The target is a bacterial RNA polymerase sigma factor.

Target sequence: DDLTLQEALNGFLGMLGEEKRNIFLRRYWYLDSVAEIAKRFGVSQSKVKTTLFRIRKQLREYLRKEGYTV

Starting nanobody (residues numbered sequentially): QVQLVESGGGLVQAGGSLRLSCAASGATSGLYAMTWFRQAPGKEREFVAAVLWNGGSTTYLPSVKGRFTISRDNAKNTVYLQMSSLKPEDTAVYYCGGTKVSLEDGVLFYAYWGQGTQVTVSS

Co-folded model of the target and the binder:
Amino acid sequence: DDLTLQEALNGFLGMLGEEKRNIFLRRYWYLDSVAEIAKRFGVSQSKVKTTLFRIRKQLREYLRKEGYTV
Amino acid sequence: QVQLVESGGGLVQAGGSLRLSCAASGATSGLYAMTWFRQAPGKEREFVAAVLWNGGSTTYLPSVKGRFTISRDNAKNTVYLQMSSLKPEDTAVYYCGGTKVSLEDGVLFYAYWGQGTQVTVSS
Repeated sequence: DDLTLQEALNGFLGMLGEEKRNIFLRRYWYLDSVAEIAKRFGVSQSKVKTTLFRIRKQLREYLRKEGYTV
Repeated sequence: QVQLVESGGGLVQAGGSLRLSCAASGATSGLYAMTWFRQAPGKEREFVAAVLWNGGSTTYLPSVKGRFTISRDNAKNTVYLQMSSLKPEDTAVYYCGGTKVSLEDGVLFYAYWGQGTQVTVSS
């Protein structure tokens, strides 16, 4: 489990449902604000924030399984 | 901290080409993505192109696809935006943005922005 962090992130994203993956990418690859993401997907800013929090929690658990100290 | 510094802007005639650079310095470990934006007078900031540091996956604003190319030089921690077939509508301040992931205290993402470089396309 000597995957680079970037390979691990890509594997994690491949396991996410489409909605979560798209929100993640808009936030961290496209650098959209929470407000812009909310508008784009027709959801509340609170929903976007909660979704991103849950994604980061899931990512933390995924990285722990891959051998990262997080 | 990560510092992002843009360069390469200038005045060019329609149909011309220009290459922008965005150099990343400082605590660059964990950089995830680099992104170009632009903002024309009186308009909101607009996404232009982005690249992932590893793997090199890219994405583009549809109106620039085929005319602009984003690329990365790993050795220089620098991202480039090659702009071709420039139109007056491309006139804007171009900004570099980036994201970094840190594992020091959980899993956190940070965003950084440069100060911009002016591109002016005359007809």

All structures and binding effects described here are computed predictions, not measurements.

Q: Evaluate the effect of the binder edits T99G + L108A on predicted affinity for the target.

A: Predicted affinity decreases. In CDR3, T99 hydrogen-bonds to the backbone of target Y28 and rests against target Y28 and L31, whereas glycine only grazes that leucine. Binder position 108 makes no lasting contact in either form. Losing the threonine side chain is the likelier cause, though the edits are not tested separately. The starting design remains the current lead.

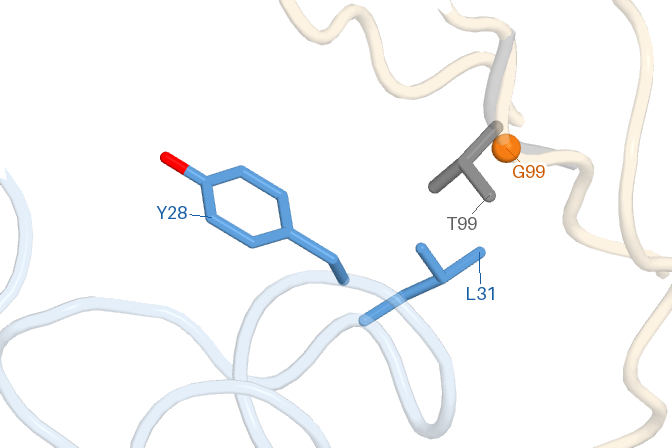
T99G beside target Y28 and L31, with the old side chain gray, the new one orange and target residues blue. Throughout, dashed lines are the polar contacts of just the one model drawn; only those that persist from model to model count as bonds in the text.

Q: True or false: Y32W + T58N + L103I is predicted to strengthen binding.

A: True, predicted binding improves. In CDR1, Y32 lies against target L9, F24 and Y28. The larger tryptophan keeps these, reaches target Q6, L13 and W29, and hydrogen-bonds to target N10. Binder position 58 still only brushes target W29, and I103 keeps the leucine's partners, target L5, Y68 and V70. The indole plausibly drives the gain, but this mutant cannot apportion credit. All three edits enter the current lead.

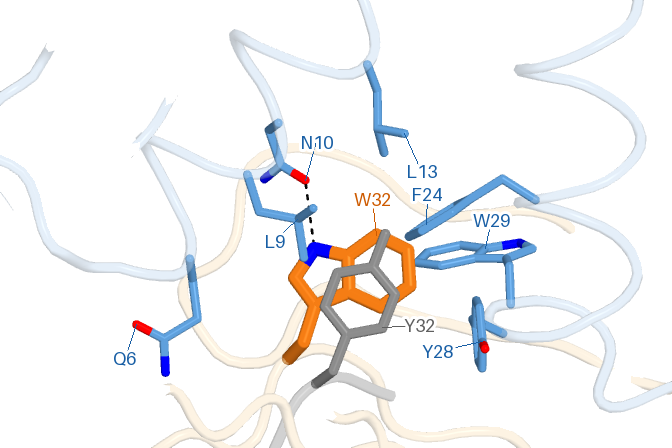
Y32W with target Q6, L9, N10, L13, F24, Y28 and W29.

Q: Would you expect A50I + L52H + A111V to damage the interface?

A: Yes, predicted binding suffers. In CDR2, I50 adds target Y30 to its contact with target W29, but the more polar H52 nearly loses the leucine's hold on that tryptophan. Binder V111 settles against target L31, while binder T59 loses its hydrogen bond to target W29. Disturbed packing around W29 may outweigh the additions. The edits are dropped.

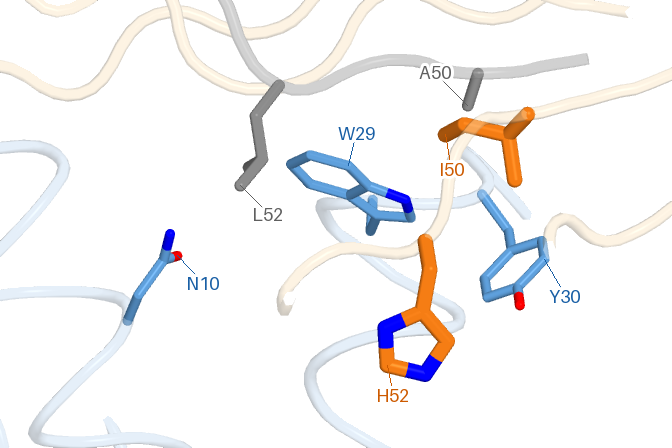
A50I + L52H near target N10, W29 and Y30.

Q: Is the modelled interaction likely to be reinforced by T59Y + A111W?

A: No, it is likely undermined, and badly. Binder Y59 still touches target W29 and Y30 but lacks the threonine's hydrogen bond to W29. Binder W111 reaches target R27, Y28 and L31, where alanine hardly made contact. The lost bond or crowding by the big rings could be responsible. The current lead stays.

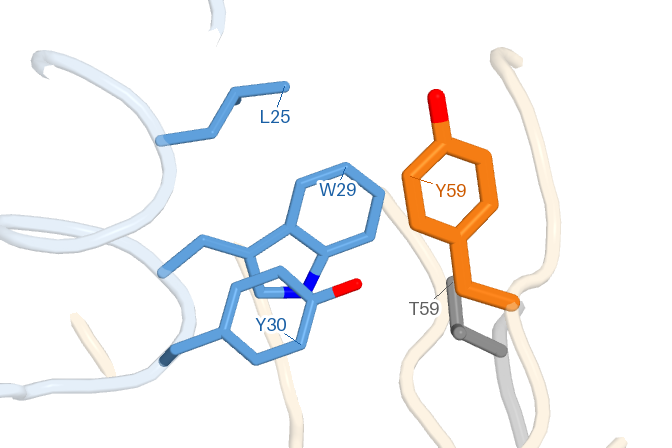
T59Y near target L25, W29 and Y30.

Q: Is the M34I + V101L mutant predicted to bind more strongly?

A: Yes, it appears to. In CDR3, V101 touches target L5, and the longer leucine also reaches target L9 and L59, a greasy patch spanning separate helices. Binder position 34 stays off the target, so better filling of this patch is the likely explanation, although M34I could act indirectly. Both edits are carried forward.

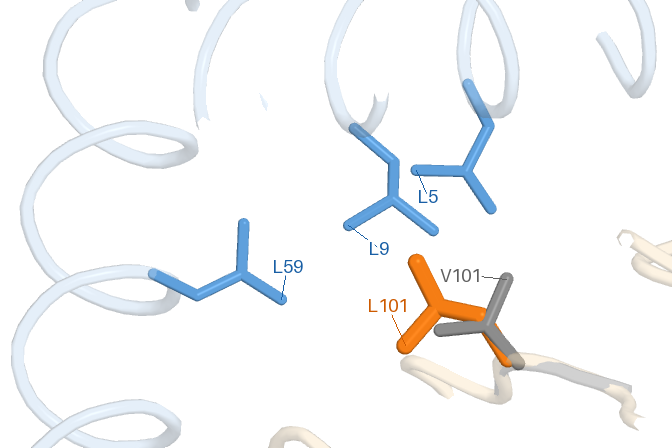
V101L with target L5, L9 and L59.

Q: Evaluate the effect of W32L on predicted affinity.

A: Predicted affinity falls sharply. Leucine retains target L9 and W29 but gives up target L13, F24 and Y28, and it cannot hydrogen-bond to target N10. This lone edit suggests that being hydrophobic is not enough here: the site suits the indole's broad face and NH donor. W32 stays.

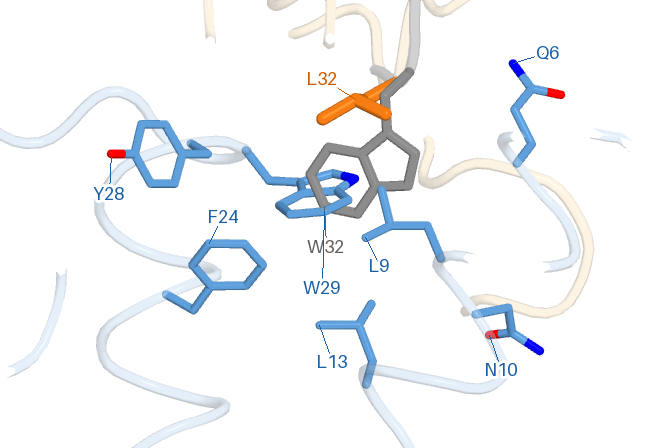
W32L with target Q6, L9, N10, L13, F24, Y28 and W29.

Q: True or false: T35L + N54S + V107I is predicted to strengthen binding.

A: False; predicted binding gets much weaker. Binder L35 cannot make the threonine's hydrogen bond to the backbone of target W29, and S54 loses the asparagine's bond to target Q6. Binder I107 adds target L63 to L59 and R60, but framework R45 loses its salt bridge with target E36. The extra nonpolar contact apparently cannot repay these polar losses. None is kept.

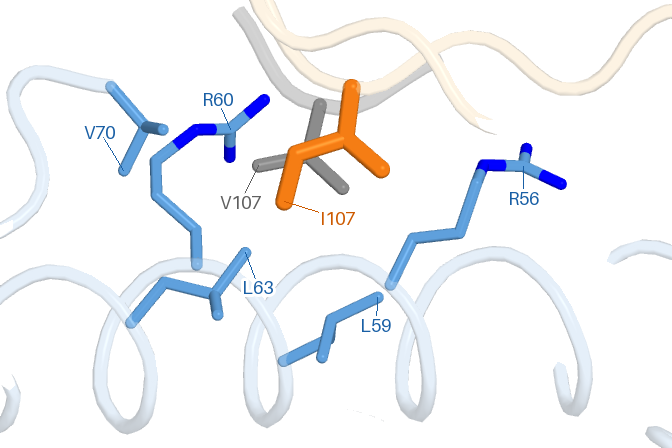
V107I near target R56, L59, R60, L63 and V70.

Q: Would you expect L101I + F109V to damage the interface?

A: Yes, binding is predicted to suffer. Isoleucine, branched closer to the backbone, keeps target L9 but loses target L5 and L59. In the same binder loop, F109 spans target L9, F24, Y28, R56 and L59, while valine reaches only Y28 and R56. Both edits seem to leave hydrophobic surface uncovered. The current lead is unchanged.

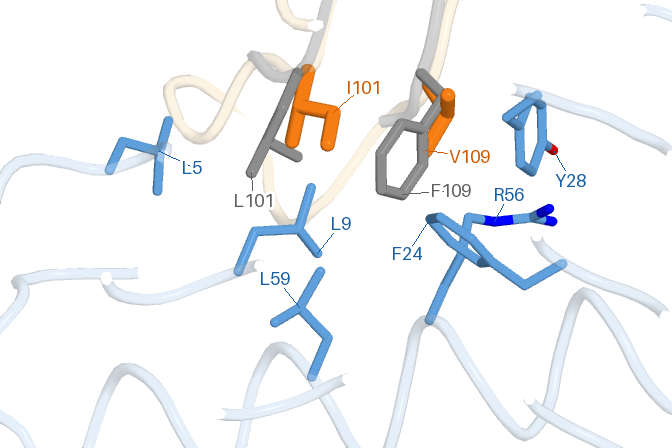
L101I + F109V with target L5, L9, F24, Y28, R56 and L59.

Q: Is the modelled interaction likely to be reinforced by T99L?

A: Yes, likely reinforced. Leucine gives up the threonine's hydrogen bond to the backbone of target Y28 and leans on target W29 as the binder shifts position. Binder S29 gains a backbone hydrogen bond to target Q6, L101 reaches target L63, and T35 bonds to the target W29 side chain instead of its backbone. Binder W32 leaves target F24 and Y28. The gain probably reflects this whole rearrangement, and T99L joins the current lead.

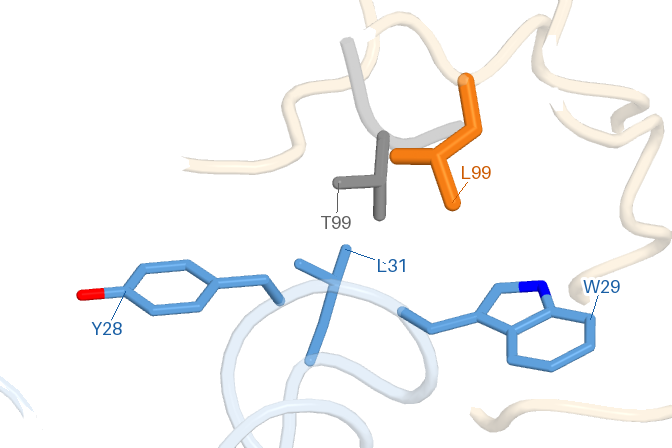
T99L near target Y28, W29 and L31.

Q: Is the L52P + I103F mutant predicted to bind more strongly?

A: No, it appears to bind far more weakly. Binder P52 still meets target W29, though proline may strain CDR2. Binder I103 nestles among target L5, L63, Y68, T69 and V70, and the bulkier phenylalanine loses L5 and Y68. Binder W32 also loses its hydrogen bond to target N10. Either edit could be responsible, and neither is kept.

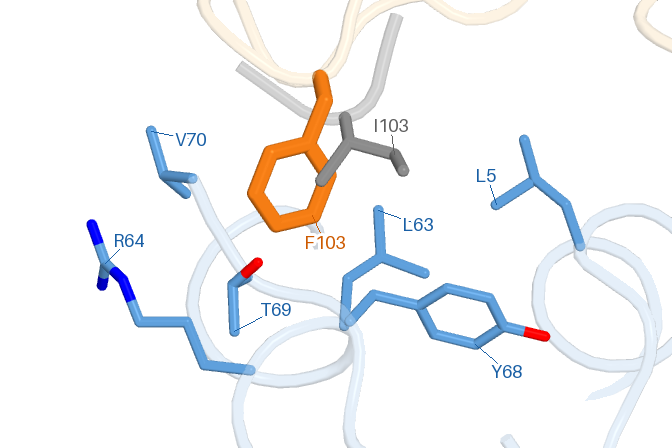
I103F near target L5, L63, R64, Y68, T69 and V70.

Q: Evaluate the effect of L99T + I103L on predicted affinity.

A: Predicted affinity decreases. Restoring these starting residues shifts the binder again: T99 regains its bond to the backbone of target Y28, but binder S29 loses its bond to target Q6. Binder L103 lacks the isoleucine's contacts with target L63 and T69. This fits the benefit of L99 without isolating that of I103. Both stay in the current lead.

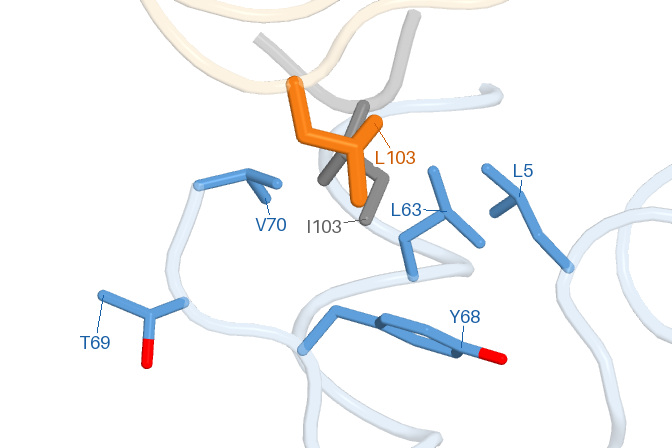
I103L with target L5, L63, Y68, T69 and V70.

Q: True or false: L31H + I103L + G106Q is predicted to strengthen binding.

A: False; predicted binding is far weaker. In the current lead, the backbone of binder L31 bonds to target Q6, I103 sits by the target's C-terminal loop, and G106 skims target F24, R56, L59 and R60. The mutant cannot be placed reliably on the target, so contacts cannot identify the cause. It is discarded.

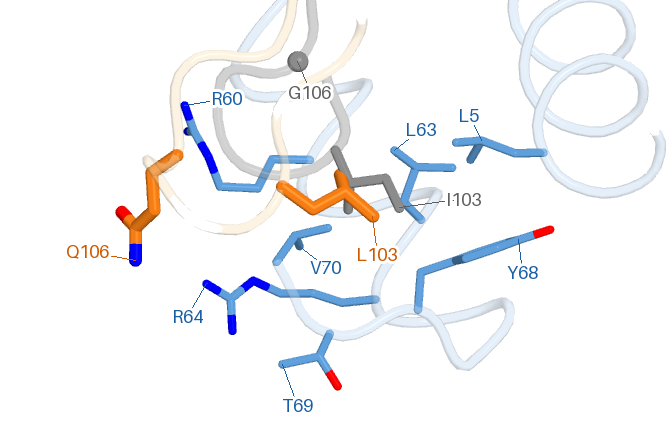
I103L + G106Q near target L5, R60, L63, Y68 and V70.

Q: Would you expect L101T to damage the interface?

A: Yes, predicted binding suffers severely. Leucine covers target L5, L9 and L63, whereas the shorter, polar threonine only grazes L5 and L9. The binder shifts, and its L99 comes off target W29. Position 101 therefore seems to be a hydrophobic anchor, and leucine is retained.

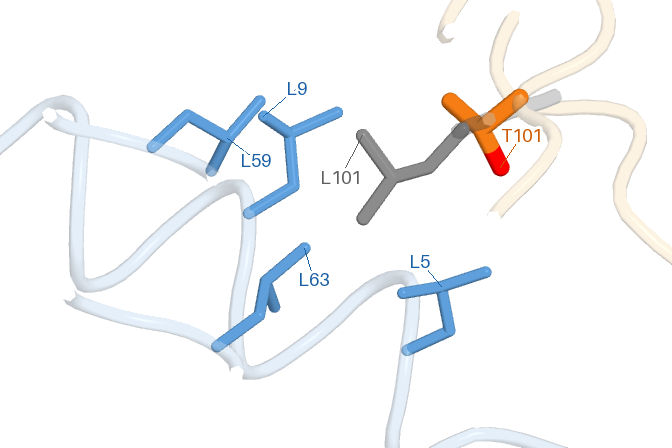
L101T with target L5, L9, L59 and L63.

Q: Is the modelled interaction likely to be reinforced by W32S + L101T?

A: No, it is likely much undermined. Small polar side chains replace both the tryptophan that bonds to target N10 and the leucine on target L5, L9 and L63. No dependable binding arrangement emerges, consistent with the earlier losses at each position alone. The current lead stands.

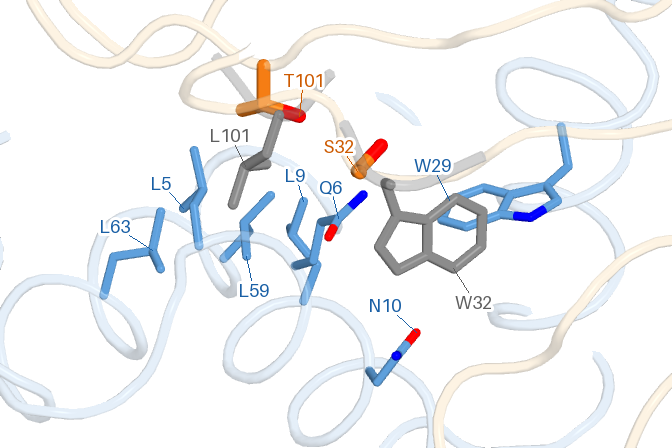
W32S + L101T near target L5, Q6, L9, N10, W29 and L63.

Q: Is the L31F + L101G mutant predicted to bind more strongly?

A: No, it appears far weaker, and its placement is uncertain. Binder L31 holds target Q6 through its backbone, which phenylalanine could in principle also do. Glycine removes the anchoring side chain at binder position 101, making it the likelier cause. Neither edit is adopted.

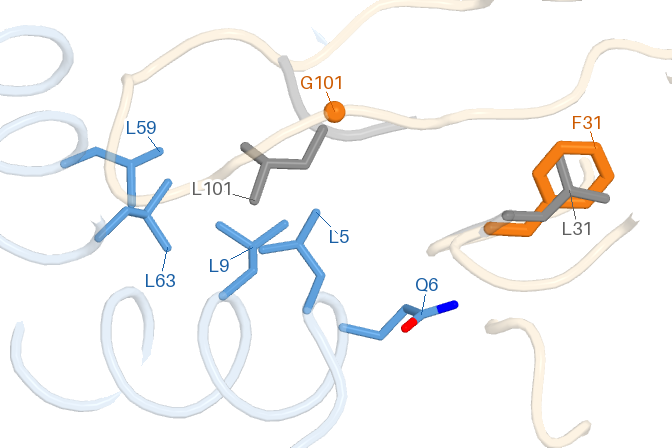
L31F + L101G, laid onto the earlier design's pose, near target L5, Q6, L9, L59 and L63.

Q: Evaluate the effect of L101S + L108T on predicted affinity.

A: Predicted affinity drops steeply. Binder L108, initially clear of the target, lies against target L9 and F24 in the current lead, near the patch that L101 covers. Hydroxyl-bearing side chains presumably suit this oily surface poorly, though the modelled complex is too uncertain to show new contacts. Both leucines stay.

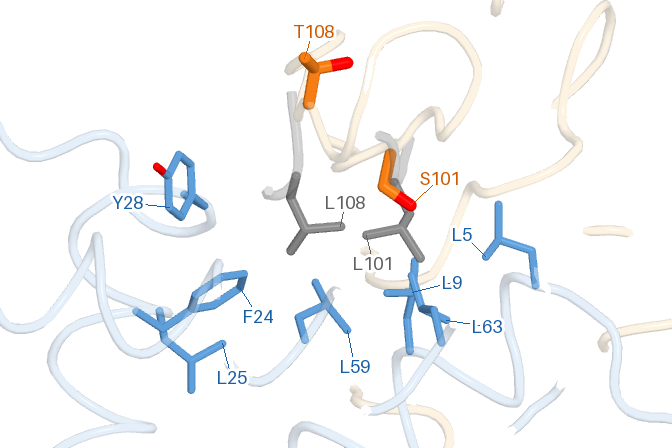
L101S + L108T near target L5, L9, F24, Y28, L59 and L63.

Q: True or false: A50T + I103F + Y110A is predicted to strengthen binding.

A: False; predicted binding gets much weaker. Binder T50 still touches target W29, but F103 keeps only target L63 and V70. Alanine erases binder Y110's hydrogen bond to the backbone of target W29 and its contacts with target W29 and L31. The binder shifts, losing its backbone bonds to target Q6. Any of the edits may contribute, and all are dropped.

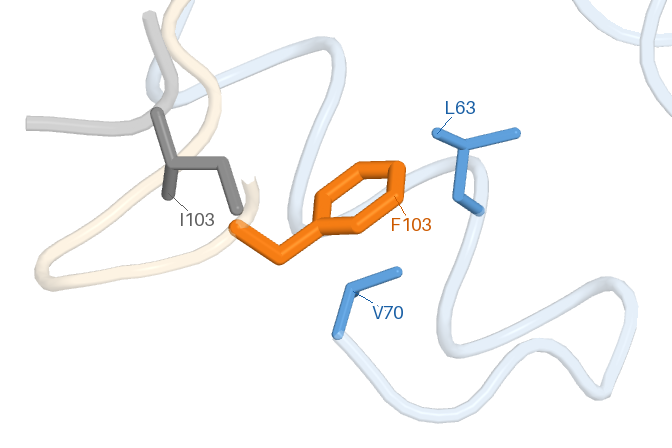
I103F with target L63 and V70, the old binder laid onto the new pose.

Q: Would you expect T35W + L101F + G106F to damage the interface?

A: Yes, predicted binding suffers greatly. Binder W35 bonds to the backbone of target W29 and touches target L31, F101 adds target L59, and the backbone of F106 bonds to target R56. Yet binder L99 leaves target W29, I103 leaves target L63, and S29 loses target Q6. The large rings may disturb the existing fit, though the contacts do not clearly explain so large a drop. The current lead holds.

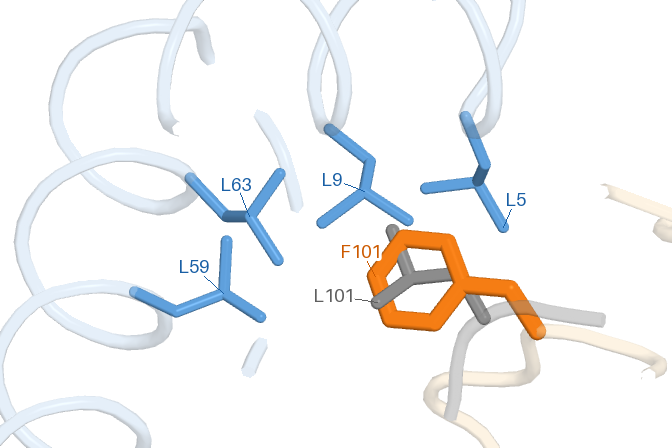
L101F with target L5, L9, L59 and L63.

Q: Is the modelled interaction likely to be reinforced by A50V?

A: No, it is likely undermined, and heavily. Valine touches target W29 as alanine does, but binder W32 loses target L13 and its bond to target N10, and binder S29 loses its bond to target Q6. Space beside W29 seems tight enough that extra bulk unsettles CDR1, which also fits the mutants carrying A50I and A50T. Alanine stays.

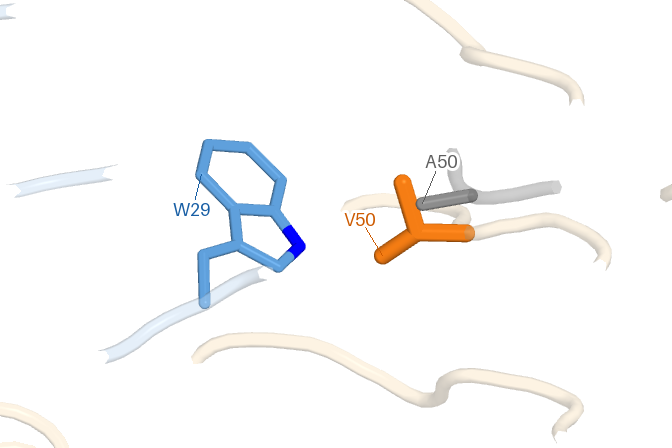
A50V beside target W29.

The best design overall carries Y32W + M34I + T58N + T99L + V101L + L103I. It is predicted to bind far better than the start, with a confidently modelled interface.

Final sequence: QVQLVESGGGLVQAGGSLRLSCAASGATSGLWAITWFRQAPGKEREFVAAVLWNGGSNTYLPSVKGRFTISRDNAKNTVYLQMSSLKPEDTAVYYCGGLKLSIEDGVLFYAYWGQGTQVTVSS

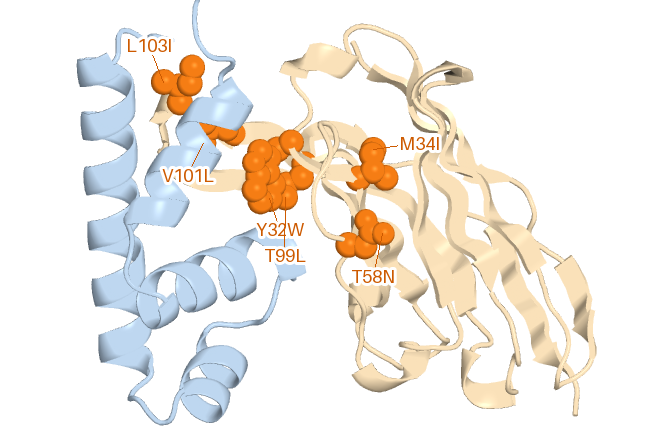
The final complex, with the target pale blue, the binder pale orange and side chains that differ from the start as orange spheres.

The predictions favor a binder that surrounds target W29 and covers the hydrophobic surface around target L5, L9 and L63. The best-supported choices are binder W32, for broad packing and a hydrogen bond to target N10; leucines at binder positions 99 and 101, against W29 and the leucine patch respectively; and a small alanine at binder position 50.

With less direct evidence, they favor binder I103 by the target's C-terminal loop, nonpolar L52 and L108, and T35 and Y110 as hydrogen-bonding partners for target W29. Backbone bonds from binder S29 and L31 to target Q6 accompany the best arrangement. They disfavor a smaller residue at binder position 32, short or polar ones at 101, added bulk at 50 and, more tentatively, phenylalanine at 103 or several large rings added at once.